Designing a nanobody against the pyocin activator protein PrtN

The target is PrtN from Alteromonadaceae: MNSTTLSLLAQFGSAIIPFTDVVEKYIEVSYDTAIKQVKAGDIELNIFRLGNRQSSPYLVHVDDLSALLEKKRKNAMESLKECARELASARGKR

The starting binder is a 124-residue nanobody: QVQLQESGGGLVQAGESLRLSCAASGGNLNRYALGWFRQAPGKEREFVASIDWSAGLTYAMDFVKGRFTISRDNSKNTLYLQMNSLKPEDTAVYYCAAGATRRASSGGTRESYWGQGTQVTVSS

The two are predicted to dock like this:
Amino acid sequence: MNSTTLSLLAQFGSAIIPFTDVVEKYIEVSYDTAIKQVKAGDIELNIFRLGNRQSSPYLVHVDDLSALLEKKRKNAMESLKECARELASARGKR
Amino acid sequence: QVQLQESGGGLVQAGESLRLSCAASGGNLNRYALGWFRQAPGKEREFVASIDWSAGLTYAMDFVKGRFTISRDNSKNTLYLQMNSLKPEDTAVYYCAAGATRRASSGGTRESYWGQGTQVTVSS
């Protein structure tokens, strides 16, 4: 179990997390927009419902949330490194 | 347009600690990764640590892992670098940076902003 999953278990207290809580903490759009983005594939996250009713809440498994957050963390680091390489390349040409 | 201003640099003895701050203004930081780079004389700028601002997820390079901690105060739009157990080889100008986590368009350069730097000098 990686450190991200351990941290999420400590934070949420469960391996099954309401998607509302995930959106509130980690996703910057409204709940309904977040559902649309997941269904469209814009957010790579499995969401599911245990009940058959339309009011049944969407849920997320902690392992799937952990994978999403690790991708986000890596992208942040790589984005900055790319910015530094682009800056160095521009100055080197001058 | 994000403006970044570093502070907290100075002269310290080996083994001591410093805390750098980077005040950010002028934009929605949730679109950016923020982080620290350093540049020693005659060397290229070196990545130290990053944070995904919106989620608060951090990464630090192995050469500083366990000694340096990156963090943020979202309410103050301020990025920090806590530097413990400083060594003479940590001597450098430290730069705060913000980089967009998404490109504005395919093939373009990634939007970035840089502070002016703060000098850290560690004497033996």
């Amino acid at each position: 179990m990686n450190s991200t999953t351990l941290s999420l278990l400590a934070q949420f207290g469960s391996a099954i997390i309401p998607f509302t809580d995930v959106v509130e903490k980690y996703i910057e759009v409204s709940y309904d927009t977040a559902i649309k983005q997941v269904k469209a594939g814009d957010i790579e996250l499995n969401i599911f419902r245990l009940g058959n009713r339309q009011s049944s809440p969407y849920l997320v498994h902690v392992d799937d949330l952990s994978a999403l957050l690790e991708k986000k963390r890596k992208n942040a680091m790589e984005s900055l490194k790319e910015c530094a390489r682009e800056l160095a390349s521009a100055r080197g040409k001058r | 347009q994000v403006q970044l201003q570093e502070s907290g640099g100075g002269l310290v003895q080996a083994g001591e600690s410093l805390r750098l701050s980077c005040a950010a203004s002028g934009g929605n930081l949730n679109r950016y990764a923020l982080g620290w780079f350093r540049q020693a004389p005659g060397k290229e700028r070196e990545f130290v640590a990053s944070i995904d601002w919106s989620a608060g997820l951090t990464y630090a390079m192995d050469f500083v892992k366990g000694r340096f901690t990156i963090s943020r105060d979202n309410s103050k739009n301020t990025l920090y670098l806590q530097m413990n157990s400083l060594k003479p080889e940590d001597t450098a100008v430290y730069y705060c940076a913000a980089g967009a986590t998404r490109r504005a368009s395919s093939g373009g350069t990634r939007e970035s902003y840089w502070g002016q730097g703060t000098q850290v000098t560690v004497s033996s």

Residues are numbered sequentially along each chain, not by an antibody scheme. Every structure and binding change here is computed, and none has been checked by experiment.

The site is mostly helical. Target Ala76, Met77, Leu80, Cys83, Ala84 and Leu87 form a nonpolar strip, covered by binder Ala33 and framework residues Phe37, Phe47 and Trp114. Among the binding loops, CDR1 reaches target Glu28, CDR2 meets target Tyr26, Leu69, Lys72 and Arg73, and CDR3 makes polar contacts with target Asn75, Ser79, Glu82 and Glu86. Each trial makes one replacement in the running best, initially the starting nanobody.

How does p.Thr58Val stack up against the running best on binding? It is predicted to fall far behind. In CDR2, threonine only grazes target Arg73. With valine the nanobody sits differently, and the residue skims target Met77 and Leu80 instead. The two side chains are similar in shape, so the lost hydroxyl may have helped organize the loop.

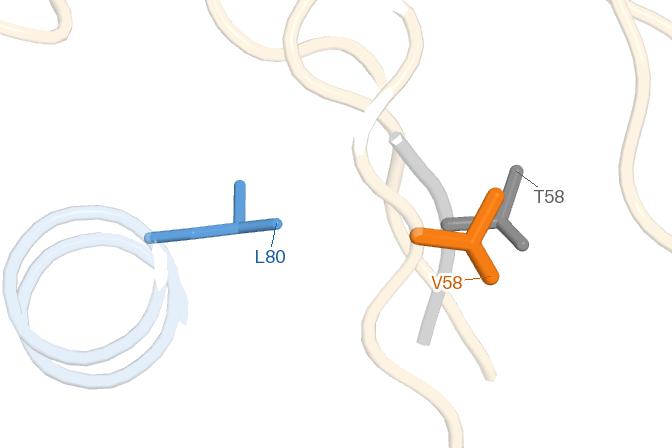
The p.Thr58Val replacement near target Leu80, with the old binder laid onto the new pose, the old side chain gray, the new one orange and the target blue. Each close-up shows one of several predicted models, with close polar atoms joined by dashes; the text goes by what most predictions agree on, which may be fewer bonds.

What does p.Leu34Ile do to target engagement? The prediction is weaker engagement. This CDR1 leucine has only a glancing contact with target Leu80, while isoleucine has no lasting contact and the binder docks differently. Branching closer to the backbone may disturb the nanobody's own packing.

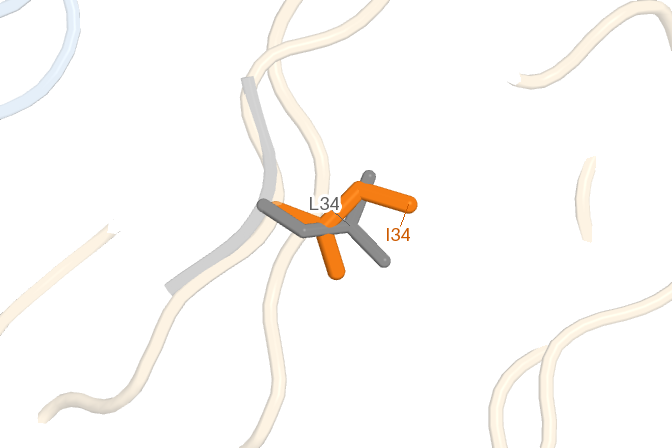
The p.Leu34Ile replacement, with the old binder laid onto the new pose and no target residue near enough to draw.

Should p.Leu57Tyr be avoided? Yes, predicted binding drops sharply. The CDR2 leucine rests against target Leu69 and Arg73, whereas the tyrosine variant cannot be placed reliably. A long, rigid ring is probably too bulky for this spot on the helix.

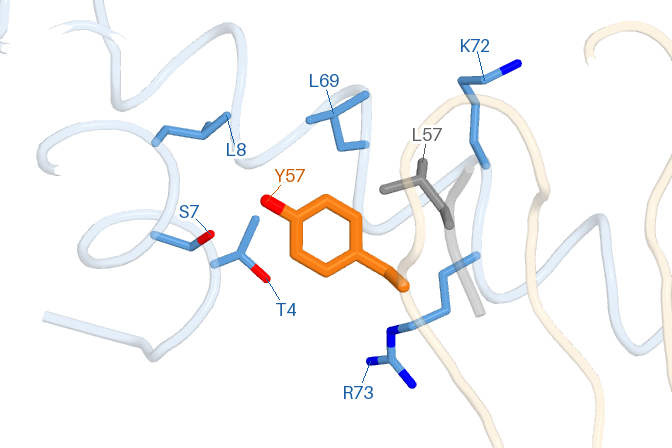
The p.Leu57Tyr replacement with target Thr4, Ser7, Leu8, Leu69, Lys72 and Arg73.

Does p.Gly35Tyr improve binding? No, it is predicted to be a large regression. The CDR1 glycine lies just within reach of target Leu80, and tyrosine leaves no convincing binding arrangement. Binder Ala33, Phe37 and Phe47 already surround that leucine, so there is likely no room for another ring.

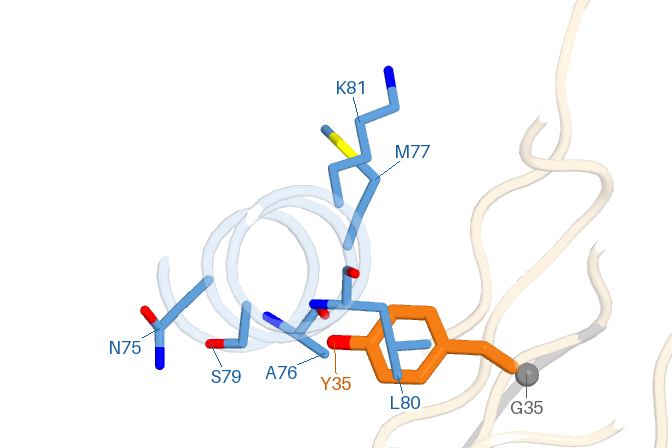
The p.Gly35Tyr variant laid onto the earlier pose, with target Asn75, Ala76, Met77, Ser79, Leu80 and Lys81.

Where does p.Arg110Asn stand against the running best? Its computed binding is far behind. This CDR3 arginine lies against target Ser79 and Cys83, hydrogen bonds to that serine, forms a salt bridge with target Glu82 and makes a backbone hydrogen bond with target Glu86. With asparagine, the complex becomes uncertain. A short, neutral side chain presumably cannot supply the same reach and charge.

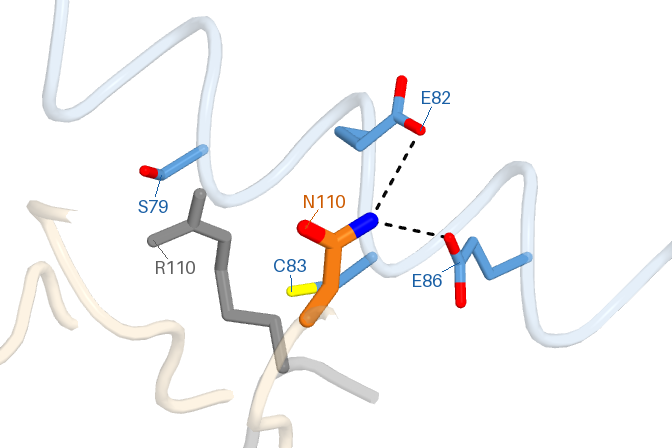
The p.Arg110Asn replacement with target Ser79, Glu82, Cys83 and Glu86.

What follows from p.Asn30Asp? Engagement is expected to stay about the same. The CDR1 asparagine touches and hydrogen bonds to target Glu28, while aspartate puts a like charge beside it. Binder Ser54 also loses its hydrogen bond to target Lys72. New packing, of binder Leu57 against target Lys72 and binder Tyr59 against target Arg73, may compensate.

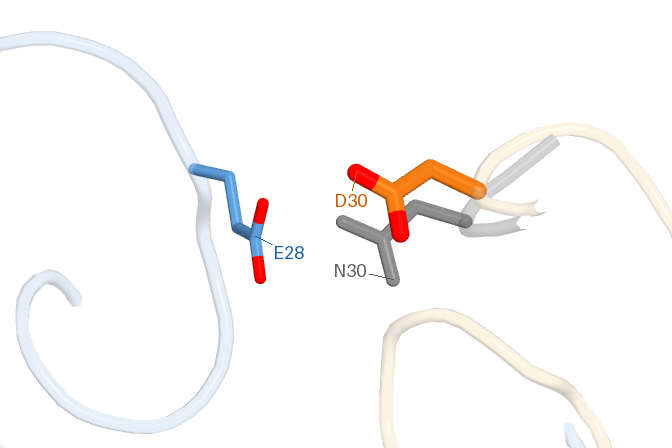
The p.Asn30Asp replacement beside target Glu28.

Is p.Ser54Arg one to avoid? Yes, modelled binding drops. The CDR2 serine hydrogen bonds to target Lys72, whereas arginine merely brushes target Glu28. The previous trial loses the same bond at no net cost, so arginine's bulk, or its positive charge near the lysine, may also matter.

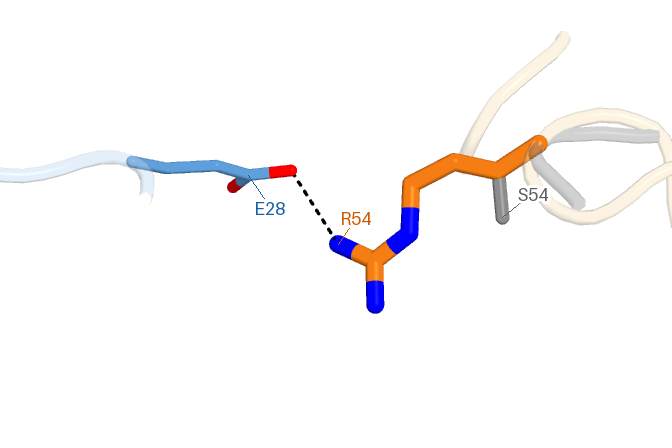
The p.Ser54Arg replacement near target Glu28, with the old binder laid onto the new pose.

Is p.Ala98Leu an improvement? No, predicted binding is much worse. Both residues at this CDR3 position make only marginal contact with target Leu80. Elsewhere, binder Ser54 loses its bond to target Lys72 and binder Ala55 leaves target Tyr26, although binder Arg45 also escapes the like charge of target Arg91. The extra bulk seems to shift the interface without adding useful packing.

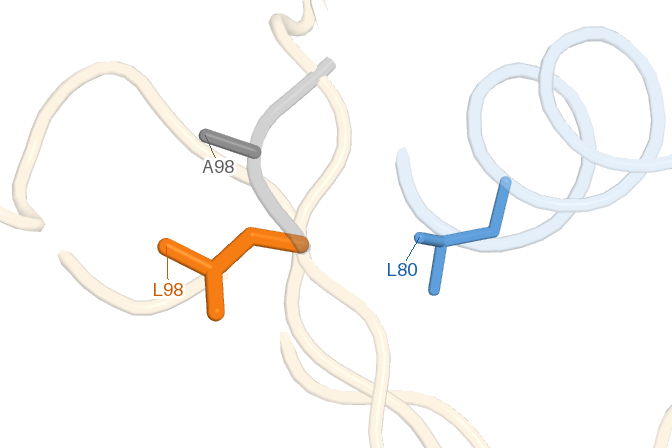
The p.Ala98Leu replacement near target Leu80.

How does p.Asn30Ser compare with the running best? Predicted binding is roughly level. Serine gives up the hydrogen bond to target Glu28 and hardly reaches it. Binder Leu57 and Tyr59 gain the same contacts as in the aspartate variant, while binder Ala55 parts from target Tyr26. Together, the two replacements at this position suggest that its hydrogen bond is dispensable.

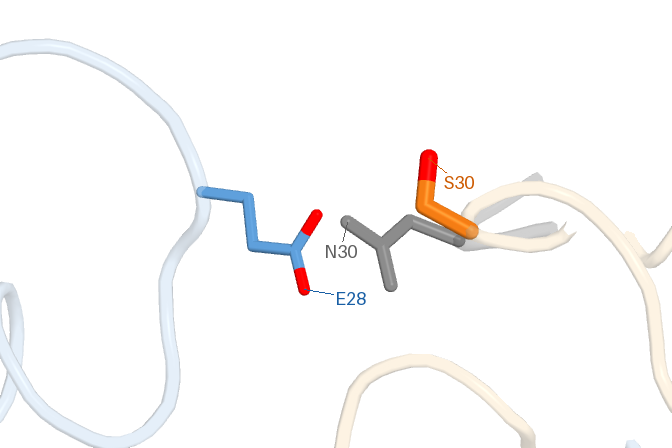
The p.Asn30Ser replacement beside target Glu28.

What is the consequence of p.Thr109Arg? No real change in engagement is predicted. In CDR3, threonine and arginine both lean on target Glu86, and the variant adds contact between binder Leu57 and target Lys72. No new salt bridge appears, a reminder that neighboring opposite charges do not always pair.

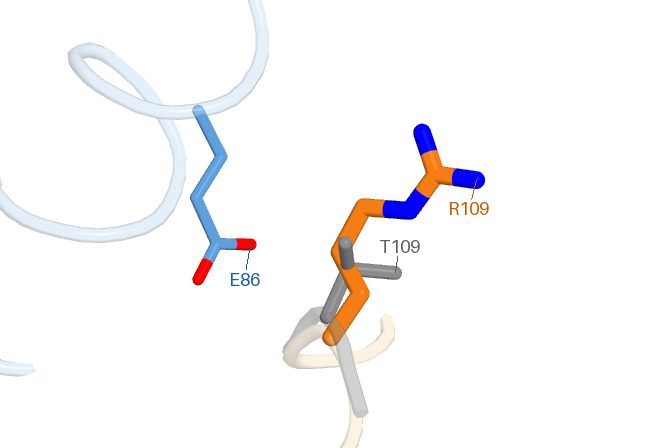
The p.Thr109Arg replacement beside target Glu86.

Should a designer steer clear of p.Ala100Pro? Yes, computed binding falls steeply. The CDR3 alanine scarcely meets target Ser79, yet proline leaves the binder without a dependable placement. Proline restricts the backbone and removes its amide hydrogen, which could distort the loop carrying binder Thr101 and Arg110.

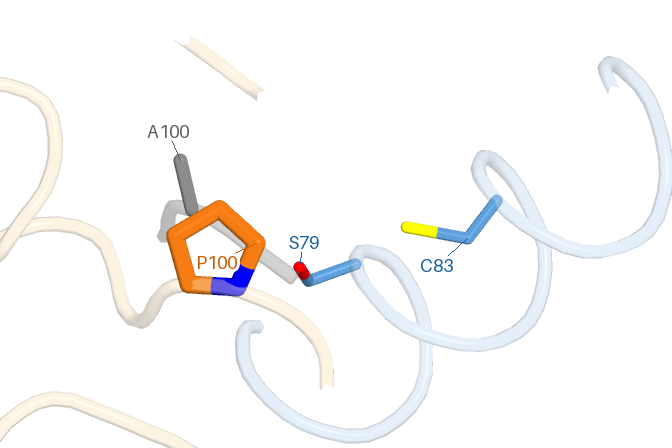
The p.Ala100Pro replacement with target Ser79 and Cys83.

Does p.Ser112Tyr make a better binder? No, the prediction is a large regression. The CDR3 serine sits against target Cys83, and tyrosine extends that contact to target Glu82. Binder Tyr59 gains target Arg73, and binder Arg45 moves away from target Arg91. However, binder Arg103 loses its salt bridge to target Glu86, and binder Ala55 loses target Tyr26. The ring may crowd the polar network around CDR3.

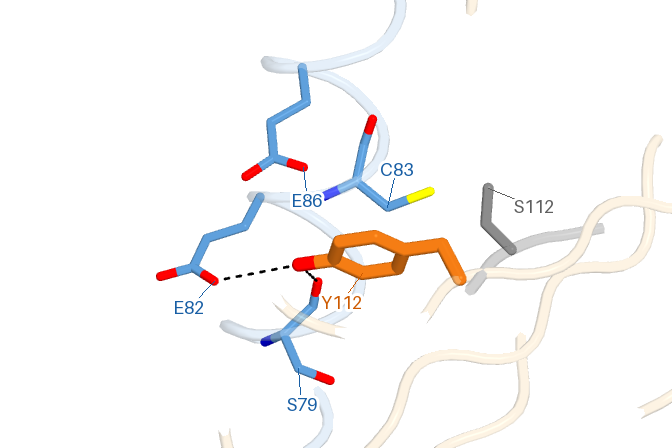
The p.Ser112Tyr replacement with target Ser79, Glu82, Cys83 and Glu86.

How does p.Ala55Trp stack up against the running best, still the starting design? It comes out ahead in predicted binding and is carried forward. The CDR2 alanine touches target Tyr26 and Lys72. Tryptophan keeps both and reaches target Ile27, Ile43, Leu68 and Leu69, a hydrophobic patch where helices and loops meet. Binder Leu57 gains target Lys72, and binder Tyr59 gains target Arg73. Meanwhile, target Lys72 loses its salt bridge and packing with binder Asp52 and its hydrogen bond with binder Ser54. Covering nonpolar surface with an aromatic ring apparently outweighs those losses.

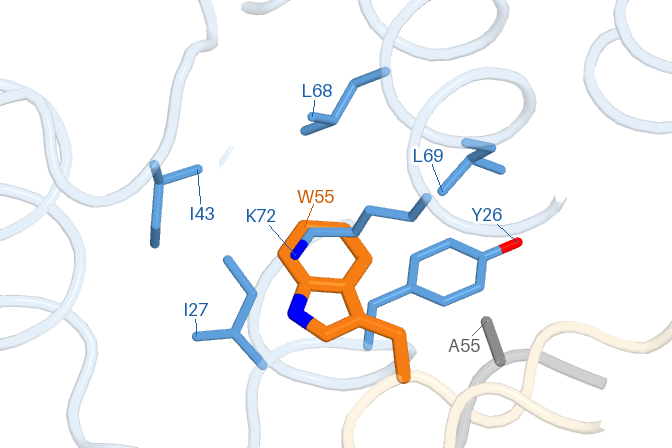
The p.Ala55Trp replacement with target Tyr26, Ile27, Ile43, Leu68, Leu69 and Lys72.

What does p.Ile51Met mean for engagement? It is expected to make little difference, and isoleucine stays. Either side chain at this CDR2 position only skims target Ala76, and the other contacts hold, so this exchange of nonpolar residues seems to go unnoticed at the interface.

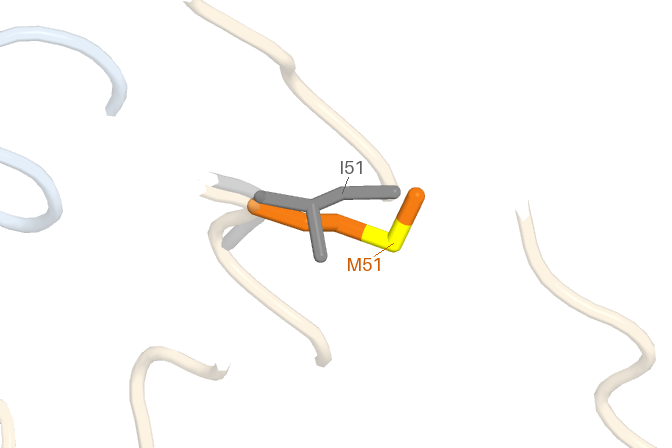
The p.Ile51Met replacement, with no target residue near enough to draw.

Should p.Asp52Ile be avoided? Yes, predicted binding drops a long way. In the running best, this CDR2 aspartate has only faint contact with target Lys72 and Ala76, yet isoleucine yields no trustworthy complex. The contacts do not explain this, though the aspartate may help shape the loop that presents binder Trp55.

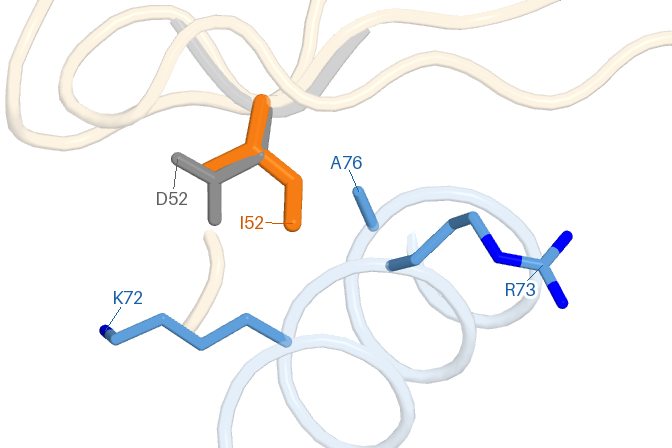
The p.Asp52Ile variant laid onto the earlier pose, with target Lys72, Arg73 and Ala76.

Does p.Leu57Val improve binding? Yes, it is a predicted improvement, and it joins Trp55 in the running best. Leucine contacts target Leu69, Lys72 and Arg73. Valine lets go of the lysine, which settles against binder Asp52 again. Given the earlier result with tyrosine, this position appears to suit a compact nonpolar side chain that leaves its neighbors room.

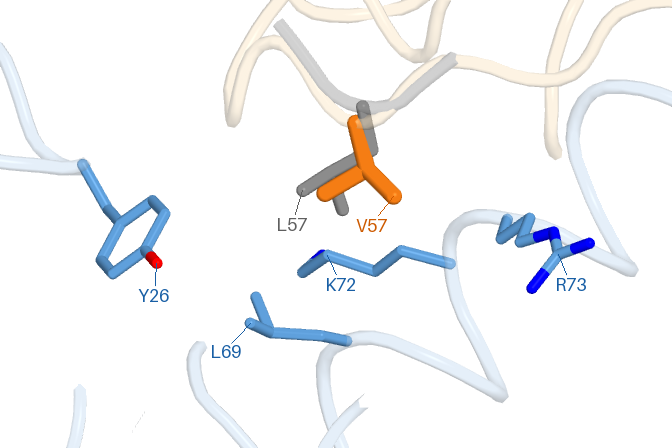
The p.Leu57Val replacement with target Tyr26, Leu69, Lys72 and Arg73.

How does p.Arg103Ser fare against the running best? Computed binding is roughly level, and arginine stays. Its salt bridge from CDR3 to target Glu82 disappears, and serine makes no consistent contact. The bridge may add little because binder Arg110 already pairs with the same glutamate.

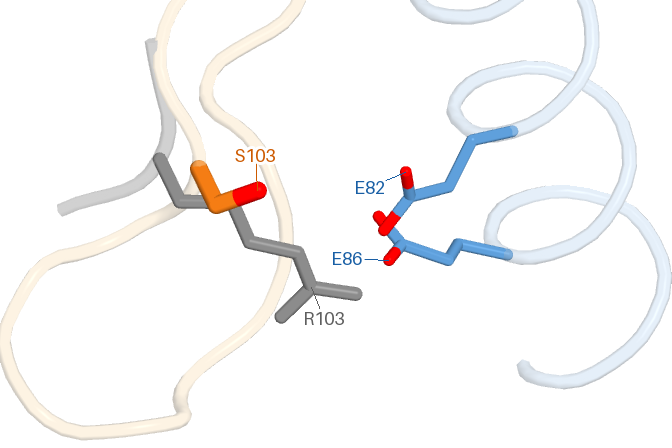
The p.Arg103Ser replacement with target Glu82 and Glu86.

What happens to engagement with p.Trp55Tyr? It is predicted to stay about the same, so tryptophan is retained. Tyrosine keeps target Leu68 and Lys72 but gives up close contact with target Tyr26, Ile27, Ile43 and Leu69, and binder Asp52 loses its packing against target Lys72. An aromatic ring that reaches target Leu68 may therefore matter more than covering the whole patch.

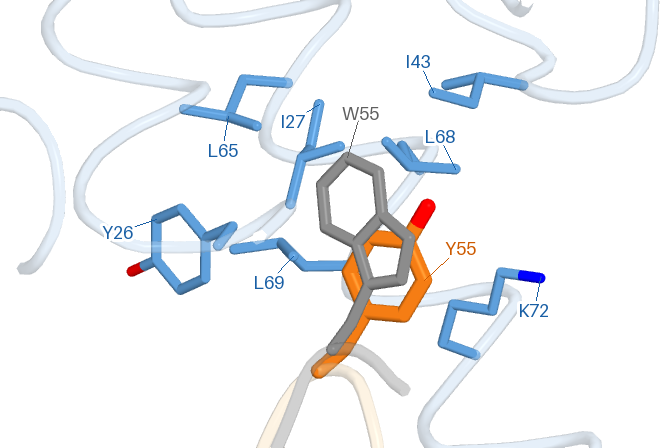
The p.Trp55Tyr replacement with target Tyr26, Ile27, Ile43, Leu65, Leu68, Leu69 and Lys72.

The overall best design carries p.Ala55Trp and p.Leu57Val. It is predicted to bind far better than the starting nanobody, and its interface is modelled with confidence. In that model, target Glu28 hydrogen bonds to binder framework residue Asn74 in place of binder Asn30.

Its sequence is: QVQLQESGGGLVQAGESLRLSCAASGGNLNRYALGWFRQAPGKEREFVASIDWSWGVTYAMDFVKGRFTISRDNSKNTLYLQMNSLKPEDTAVYYCAAGATRRASSGGTRESYWGQGTQVTVSS

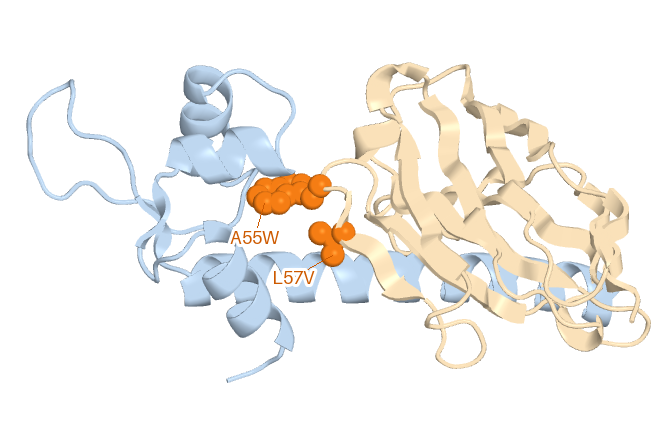
The whole final complex, with the target pale blue, the binder pale orange and the side chains from p.Ala55Trp and p.Leu57Val as orange spheres.

For this target, the predictions favor a binder that covers the nonpolar helical strip with Ala33, Phe37, Phe47 and Trp114, although those residues are not varied here, and that keeps the long, positive Arg110 against target Ser79, Glu82 and Cys83. The gains come from CDR2. Binder position 55 does best with an aromatic ring, tryptophan or tyrosine, beside target Leu68 and Lys72, and position 57 with a compact valine against target Leu69 and Arg73. Binder positions 30, 51, 103 and 109 tolerate the replacements tried but gain nothing from them.

The predictions argue against larger side chains at binder Gly35 and Ala98, near target Leu80, and at binder Ser112, beside target Cys83. They also disfavor arginine at binder position 54 and tyrosine at 57. They favor keeping binder Leu34, Asp52, Thr58 and Ala100, which make limited contact with the target but may hold the loops in the shape this site needs.